# Side-chain swaps in a nanobody against a Bacteroidales NGN domain-containing protein

A proline, with its rigid nonpolar ring, sits beside an arginine in a loop of the target, an NGN domain-containing protein from Bacteroidales. The binder is a 112-residue nanobody. All structures and binding effects described here are computed, and none is measured.

Target sequence: MKLKEERAIQSEKLSWYAVYTAPRAEKKVSERFSDVGIEHYLALQKVKRRWSDRIKEVLIPVVNGYIFVHIQDKDFEKVTKIYGAIAFVREGGRPVAIPDCQIENLRLMVEGADEPIEFSVEDFARGESVTITKGPLTGMMGELVEVKGKHKVLIRLERFGSAITTVPVSFIEKVL

Starting nanobody: EVQLVESGGGLVQAGGSLRLSCVASGINISNNMMAWYRQPPGNERDWVATILPFATLYADSVKGRFTVSRDNAKNTLYLQMNSLEPEDTATYYCWDSSEDIWGQGTLVTVSS

Folding the sequences together gives this model.
């Protein structure tokens, strides 16, 4: 009796996972996920690009070639059957669960950043843990790093890399 | 100016091999997502392979036959194509994510 309830609870737990897509297919795959009711997150940022004599805003993925899905373990095959959803990001032969807080930090950064967000798969040296206490990124936690002589805030995404943006140093406080 | 230039296409018999090159200029490709696409005659452009710093991905139709790689020192992306089939006949394009740009393409023809 209790074993049945525990198995049902565990099988119904939602976790975040990263799914590879073909490049330039992220938006279409997102639409297909929506059509079949798969909860997902595609982080898109507005950037200004100069074309000839014009500046135009475009939406580009913050994390190229990935969509994050929020699913139960039983739904892995359902996801990969969607056209353009190629494979899960795996470690040790299993899809890697992403901590909810990392997805929420990415949402905060995408929604609140005034500066372009850079994504890097490089292994950055660990920076000092900080929290943002002022401005639109208030509540975001990350690491203070220095890139090309400027202070930036970095959030790590489990096994994928780091999202990086510029935040005024006066908005940052050390943790611990 | 940022530019991608493909080369290495040509006529090859079925079962043969070719290696395509994509030389980048005006951009450093070493940490970029880059991809190969192909456009068969009279058809839409199809994804073939993607390279990331720590991963490679392949379309099902080319798995086990094609290998994508890059040489950071030469700023060049490669596609090694083995066991070629007539269905692999297409113009092959290199793509770079950072500038969202394409090369001009290189034609591969596989005869039966």
């Amino acid at each position: 009796m209790k074993l049945k309830e525990e198995r049902a609870i565990q099988s119904e737990k939602l976790s975040w996972y990263a799914v590879y897509t073909a490049p330039r297919a992220e938006k279409k795959v997102s639409e297909r996920f929506s059509d079949v009711g798969i909860e997902h997150y595609l982080a898109l940022q507005k950037v200004k690009r100069r074309w000839s004599d014009r500046i135009k805003e475009v939406l580009i993925p913050v994390v190229n070639g990935y969509i994050f899905v929020h699913i139960q373990d039983k739904d892995f095959e359902k996801v990969t059957k969607i056209y353009g959803a190629i494979a899960f990001v795996r470690e040790g032969g299993r899809p890697v669960a992403i901590p909810d807080c990392q997805i929420e930090n990415l949402r905060l950064m995408v929604e609140g950043a005034d500066e372009p967000i850079e994504f890097s798969v490089e292994d950055f040296a660990r920076g000092e843990s900080v929290t943002i206490t002022k401005g639109p990124l208030t509540g975001m936690m990350g690491e203070l790093v220095e890139v090309k002589g400027k202070h930036k805030v970095l959030i790590r995404l489990e096994r994928f890399g780091s999202a990086i943006t510029t935040v005024p140093v006066s908005f940052i406080e050390k943790v611990l | 100016e940022v530019q991608l230039v493909e080369s290495g296409g040509g006529l090859v018999q079925a079962g043969g091999s070719l290696r395509l090159s994509c030389v980048a200029s005006g951009i450093n490709i070493s940490n970029n997502m880059m991809a190969w696409y192909r456009q068969p005659p009279g058809n839409e452009r199809d994804w073939v392979a993607t390279i990331l710093p720590f991963a490679t991905l392949y379309a099902d139709s080319v798995k086990g036959r094609f290998t994508v790689s890059r040489d950071n020192a030469k700023n060049t992306l490669y596609l090694q194509m083995n066991s070629l089939e007539p269905e692999d006949t297409a113009t092959y394009y290199c793509w770079d994510s950072s500038e969202d740009i394409w090369g001009q393409g290189t034609l591969v023809t596989v005869s039966s």

Numbering runs sequentially along each chain and follows no antibody scheme. Every swap is in the nanobody, and each round is compared with the working design, the best so far.

## Round 1: Leu57 to Phe

Leu57 in CDR2 has no assignable contacts, because the starting design cannot be placed reliably on the target. With Phe, it is predicted to bind more weakly. The placement stays uncertain, so contacts offer no explanation.

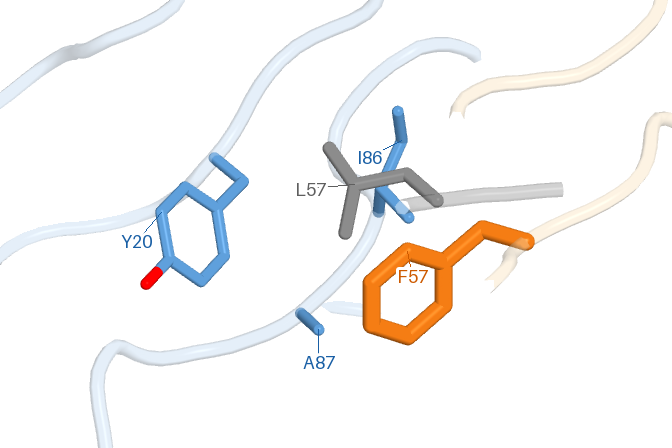
Leu57 to Phe near target Tyr20, Ile86 and Ala87, with the old side chain gray, the new one orange and target residues blue. The close-ups each come from a single predicted structure, whose polar contacts are dashed; a bond that most other predictions lack is treated as absent in the text.

## Round 2: Met33 to Gln

Met33 in CDR1 likewise has no known partner. Gln is predicted to be helpful and enters the working design. A defined complex emerges, with Gln33 against target Pro23 and Asn64. An amide may suit this partly polar spot better than a thioether does.

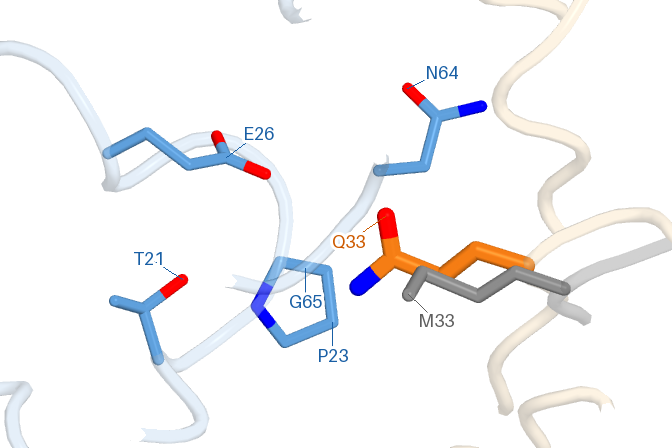
Met33 to Gln with target Pro23, Glu26 and Asn64.

## Round 3: Ala55 to Ile

Ala55 in CDR2 rests against target Tyr20. The Ile variant is predicted to bind more weakly and is dropped. Its position on the target becomes uncertain, perhaps because a branched side chain needs more room than the ring leaves.

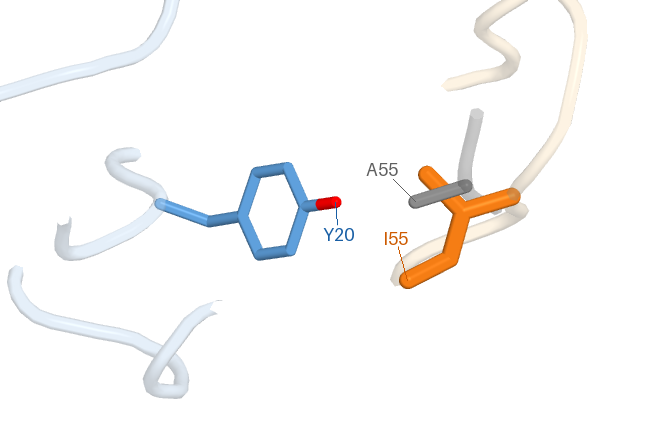
Ala55 to Ile beside target Tyr20.

## Round 4: Asp100 to Gly

Asp100 in CDR3 forms a salt bridge with target Arg24. Gly is predicted to be very harmful, and no reliable complex remains. The swap removes the charge and adds backbone flexibility, either of which could matter.

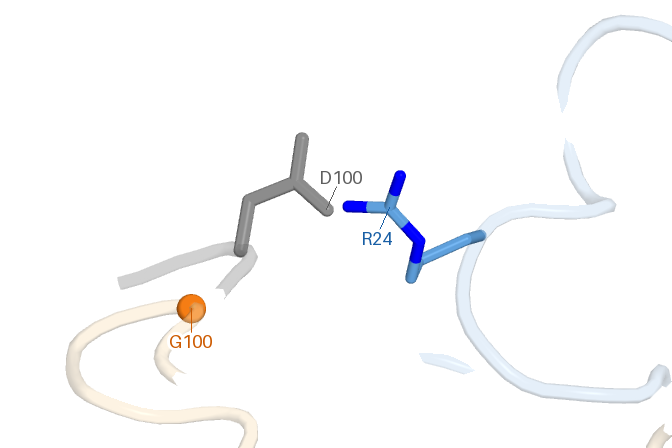
Asp100 to Gly beside target Arg24.

## Round 5: Asp100 to Asn

Asp100, still paired with target Arg24, now becomes Asn. This variant is predicted to bind much more weakly, again without a settled placement. Asn keeps nearly the same shape but is neutral, which points to the charge as the important feature.

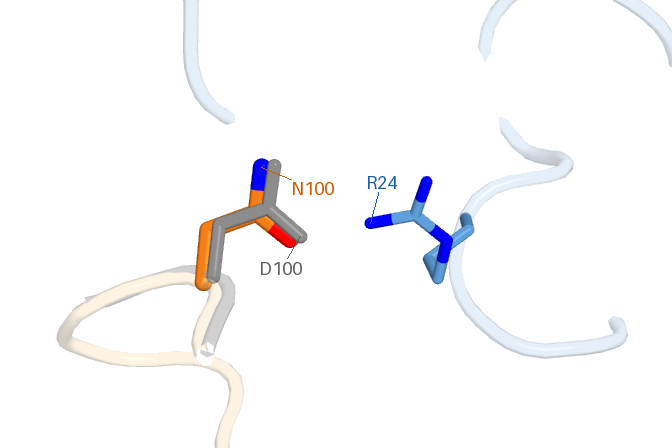
Asp100 to Asn with target Arg24, the variant overlaid on the earlier design's pose.

## Round 6: Ser97 to Lys

Ser97 in CDR3 only grazes target Asn64. Lys is predicted to be very harmful, leaving the binding geometry unresolved. A long, positively charged chain may be hard to accommodate so close to the target.

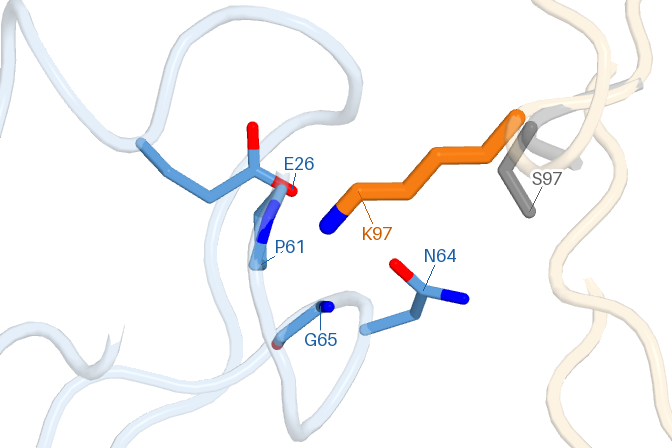
Ser97 to Lys near target Glu26, Pro61 and Asn64, overlaid on the earlier design's pose.

## Round 7: Phe54 to Arg and Tyr58 to Ala

In CDR2, Phe54 lies against target Val121, while Tyr58 has no consistent partner. The double variant is predicted to bind more tightly and becomes the working design. Arg54 keeps the contact with target Val121 and adds a hydrogen bond to its backbone, whereas Ala58 makes no lasting contact. That bond is a plausible contributor, but neither swap is tested alone.

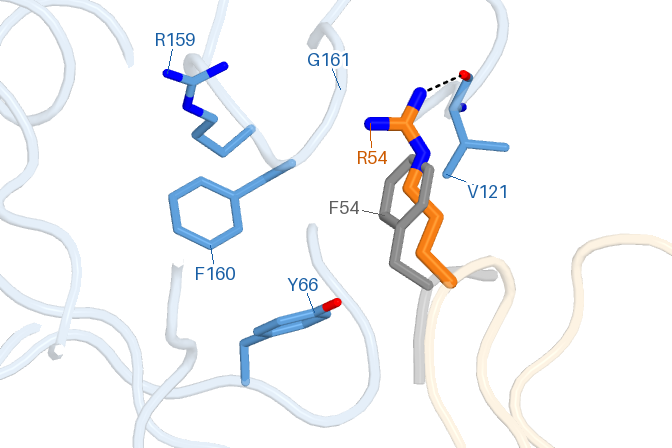
Phe54 to Arg with target Val121, Arg159 and Phe160.

## Round 8: Arg54 to Ser

Arg54 both leans on target Val121 and bonds to its backbone. With Ser, the nanobody is predicted to bind much more weakly, so Arg stays. The complex is no longer well defined, probably because Ser lacks the reach that Phe and Arg share.

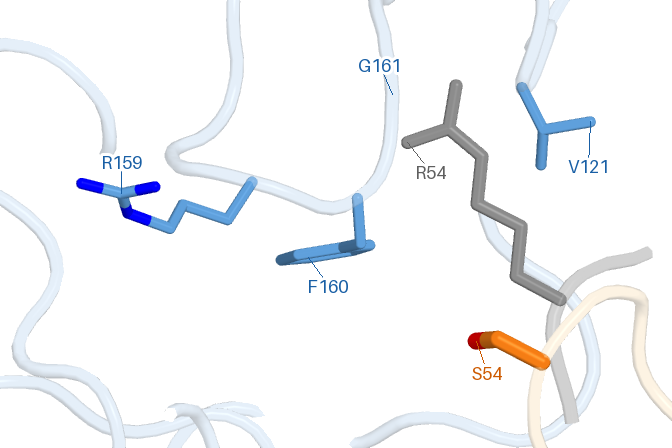
Arg54 to Ser with target Val121, Arg159 and Phe160.

## Round 9: Gln33 to Met and Leu52 to Asn

Gln33 touches target Pro23 and Asn64, and Leu52 in CDR2 touches target Tyr20. Together the swaps are predicted to be harmful. Met33 keeps the same neighbours and adds target Gly65, while Asn52 hydrogen-bonds to target Tyr66.

Elsewhere, the nanobody's Tyr37 loses its packing against target Pro23, and Arg54 leaves target Val121 for the backbone of target Arg159. These shifts may outweigh the new contacts, though the cost cannot be divided between the swaps.

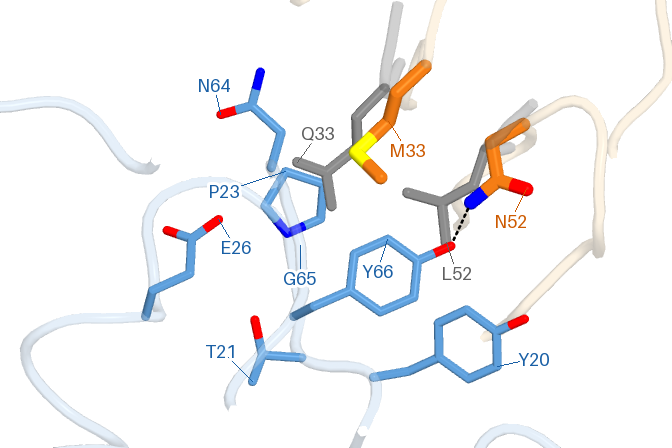
Gln33 to Met and Leu52 to Asn with target Tyr20, Pro23, Asn64 and Tyr66.

## Round 10: Pro53 to Lys and Arg54 to Ser

Both CDR2 residues contact target Val121. The pair of swaps is predicted to be very harmful and yields no dependable placement. Ser54 alone already has a comparable effect, so little can be inferred about Lys53.

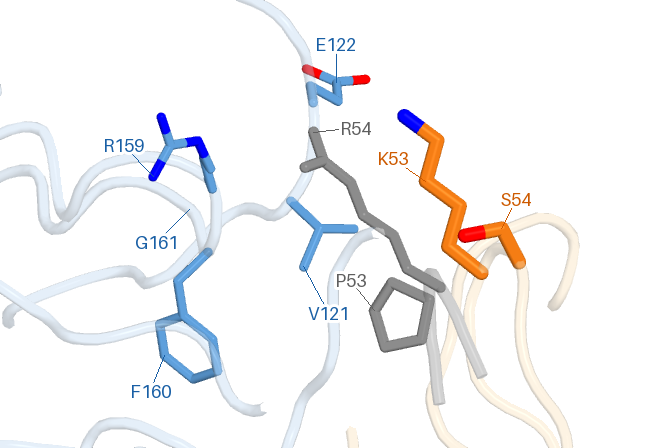
Pro53 to Lys and Arg54 to Ser near target Val121, Glu122 and Phe160.

## Round 11: Ala35 to Tyr

Ala35 in CDR1 sits against target Pro23. The Tyr variant is predicted to bind much more weakly and cannot be positioned with confidence. Its ring probably fills space that the proline needs.

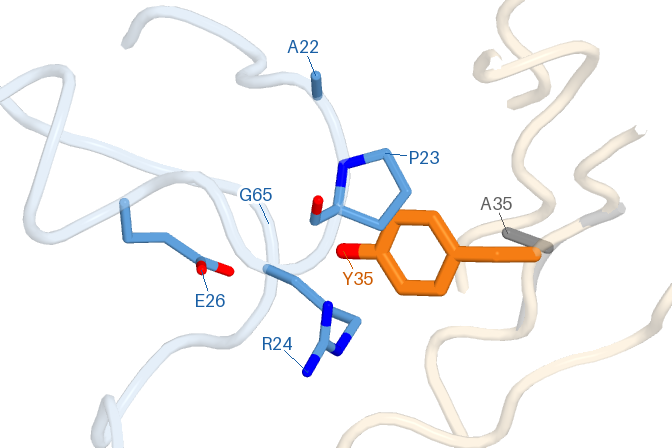
Ala35 to Tyr near target Pro23, Arg24 and Glu26, overlaid on the earlier design's pose.

## Round 12: Asp100 to Tyr

Tyr replaces the Asp100 that pairs with target Arg24. The swap is predicted to be harmful. Tyr100 lies against target Arg49 and Ile60 and hydrogen-bonds to target Asn64. The nanobody's Ser97 also settles against that asparagine, while Arg54 loses its packing with target Val121. The new contacts apparently do not make up for those lost, notably the salt bridge.

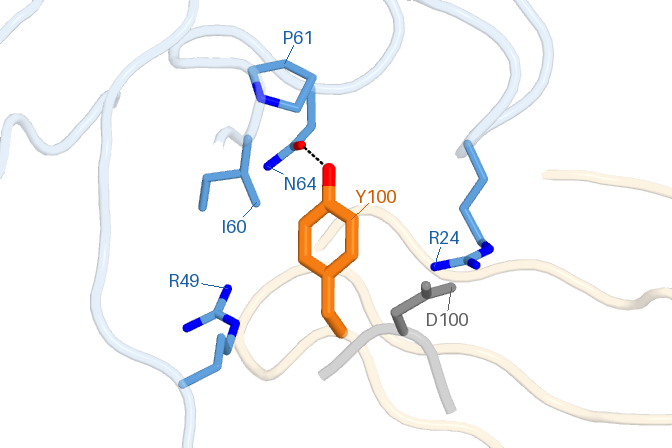
Asp100 to Tyr with target Arg24, Arg49, Ile60 and Asn64.

## Round 13: Asp100 to Gln

The same partner of target Arg24 now becomes Gln. The variant is predicted to bind more weakly, so Asp100 remains. Gln100 finds no stable contact, and Arg54 again stops packing against target Val121. All four replacements at position 100 are neutral and lose ground, consistent with a need for negative charge.

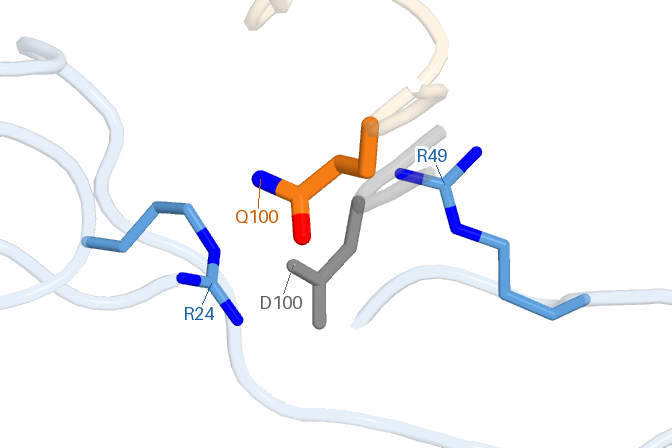
Asp100 to Gln with target Arg24 and Arg49.

## Round 14: Leu52 to Asn and Leu57 to Phe

Both leucines rest against target Tyr20. The combination is predicted to be harmful and is set aside. Each new residue still touches that tyrosine, Phe57 also reaches target Ile86 and Ala87, and the nanobody's Ser97 meets target Asn64. The contacts do not explain the decline, and neither swap can be singled out.

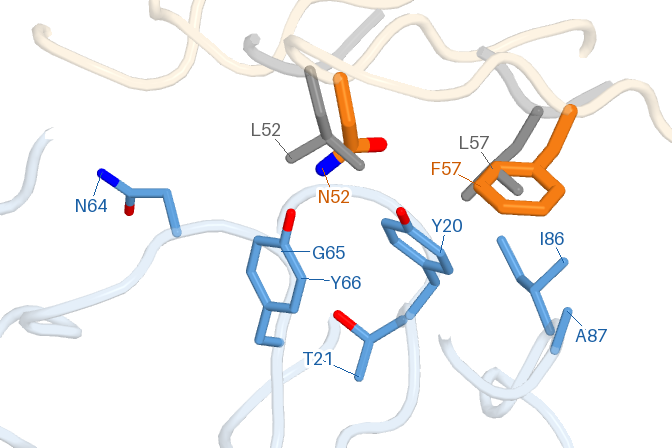
Leu52 to Asn and Leu57 to Phe with target Tyr20, Tyr66, Ile86 and Ala87.

## Round 15: Thr50 to Ala

Thr50 in CDR2 contacts target Pro23. With Ala, the nanobody is predicted to bind much more tightly, and this becomes the working design. Ala50 still touches the proline, while Leu52 gains contact with target Gly65 and Ser97 with target Asn64. Removing a branch and a hydroxyl probably lets the nonpolar ring seat more closely.

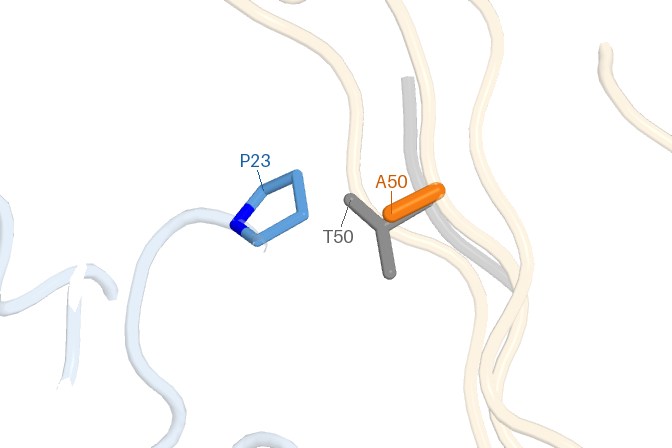
Thr50 to Ala beside target Pro23.

## Round 16: Trp95 to Phe and Ser97 to Gly

In CDR3, Trp95 lies against target Pro23 and Arg24. Ser97 touches target Asn64 and forms a backbone hydrogen bond with target Arg49. The double variant is predicted to bind much more weakly, and its placement is unreliable. A smaller ring, a looser loop or both could be responsible.

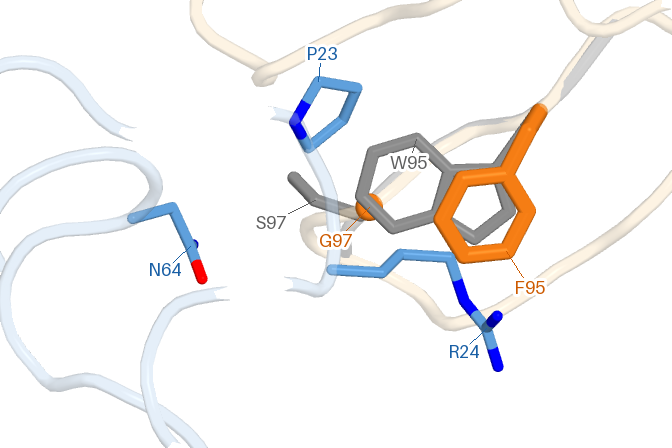
Trp95 to Phe and Ser97 to Gly with target Pro23, Arg24 and Asn64, overlaid on the earlier design's pose.

## Round 17: Leu52 to Gly

Leu52 nestles among target Tyr20, Gly65 and Tyr66. Gly is predicted to be very harmful and makes no lasting contact. The nanobody's Arg54 gains contact with target Phe160 but loses a salt bridge that the working design makes with target Asp123. Ser97 also loses its bond with target Arg49. The leucine seems both to fill a nonpolar patch and to steady the wider interface.

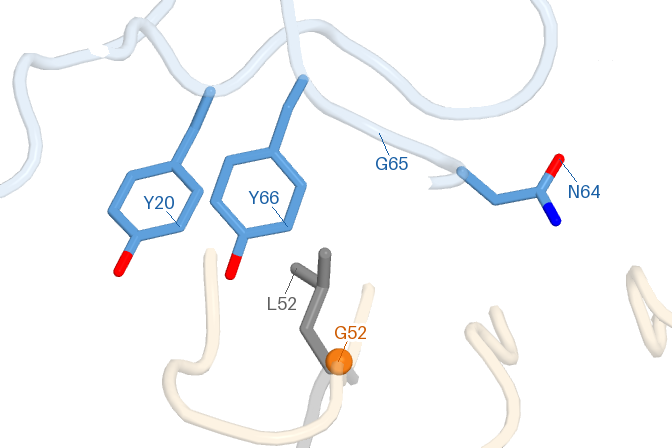
Leu52 to Gly with target Tyr20, Gly65 and Tyr66.

## The final design

The best design overall comes from round 15 and carries Met33 to Gln, Thr50 to Ala, Phe54 to Arg and Tyr58 to Ala. It is predicted to bind much more tightly than the start, through a confidently modelled interface.

Final nanobody: EVQLVESGGGLVQAGGSLRLSCVASGINISNNQMAWYRQPPGNERDWVAAILPRATLAADSVKGRFTVSRDNAKNTLYLQMNSLEPEDTATYYCWDSSEDIWGQGTLVTVSS

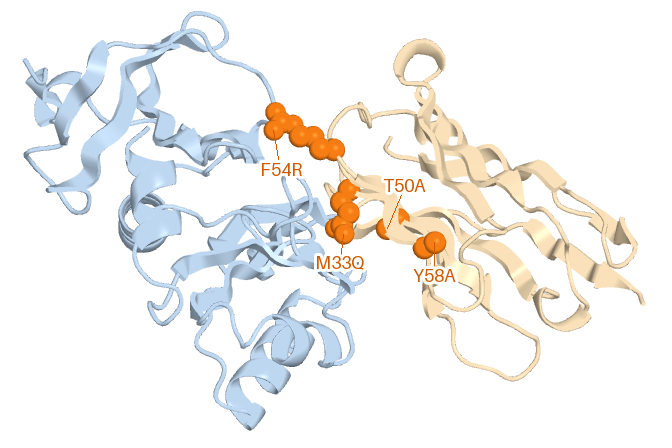
The final complex, with the target pale blue, the nanobody pale orange and side chains that differ from the start as orange spheres.

## What the target wants from a binder

The predictions favor a close enclosure for target Pro23. The nanobody supplies small side chains at Ala35 and Ala50, an amide at Gln33, and aromatic walls from Trp95 and the framework residues Tyr37 and Trp47. Tyr37 also hydrogen-bonds to the proline's backbone, though neither framework residue is varied.

Target Arg24 favors a negative partner, Asp100, with the nanobody's Trp95 and Trp102 alongside. Nearby, the nanobody's Ser97 and Ser98 make backbone hydrogen bonds with target Arg49.

Around target Tyr20, the predictions favor aliphatic side chains of fitting size: Leu52, Ala55 and Leu57. Target Val121 meets the nanobody's Pro53 and suits a long side chain at position 54, where Arg also bonds to the target backbone and pairs with target Asp123.

The predictions argue against added bulk at binder positions 35, 50 and 55, Lys at 97, a neutral residue at 100, and trimming 52 to Gly or 54 to Ser. They favor close fit and matched charge over simply adding contacts.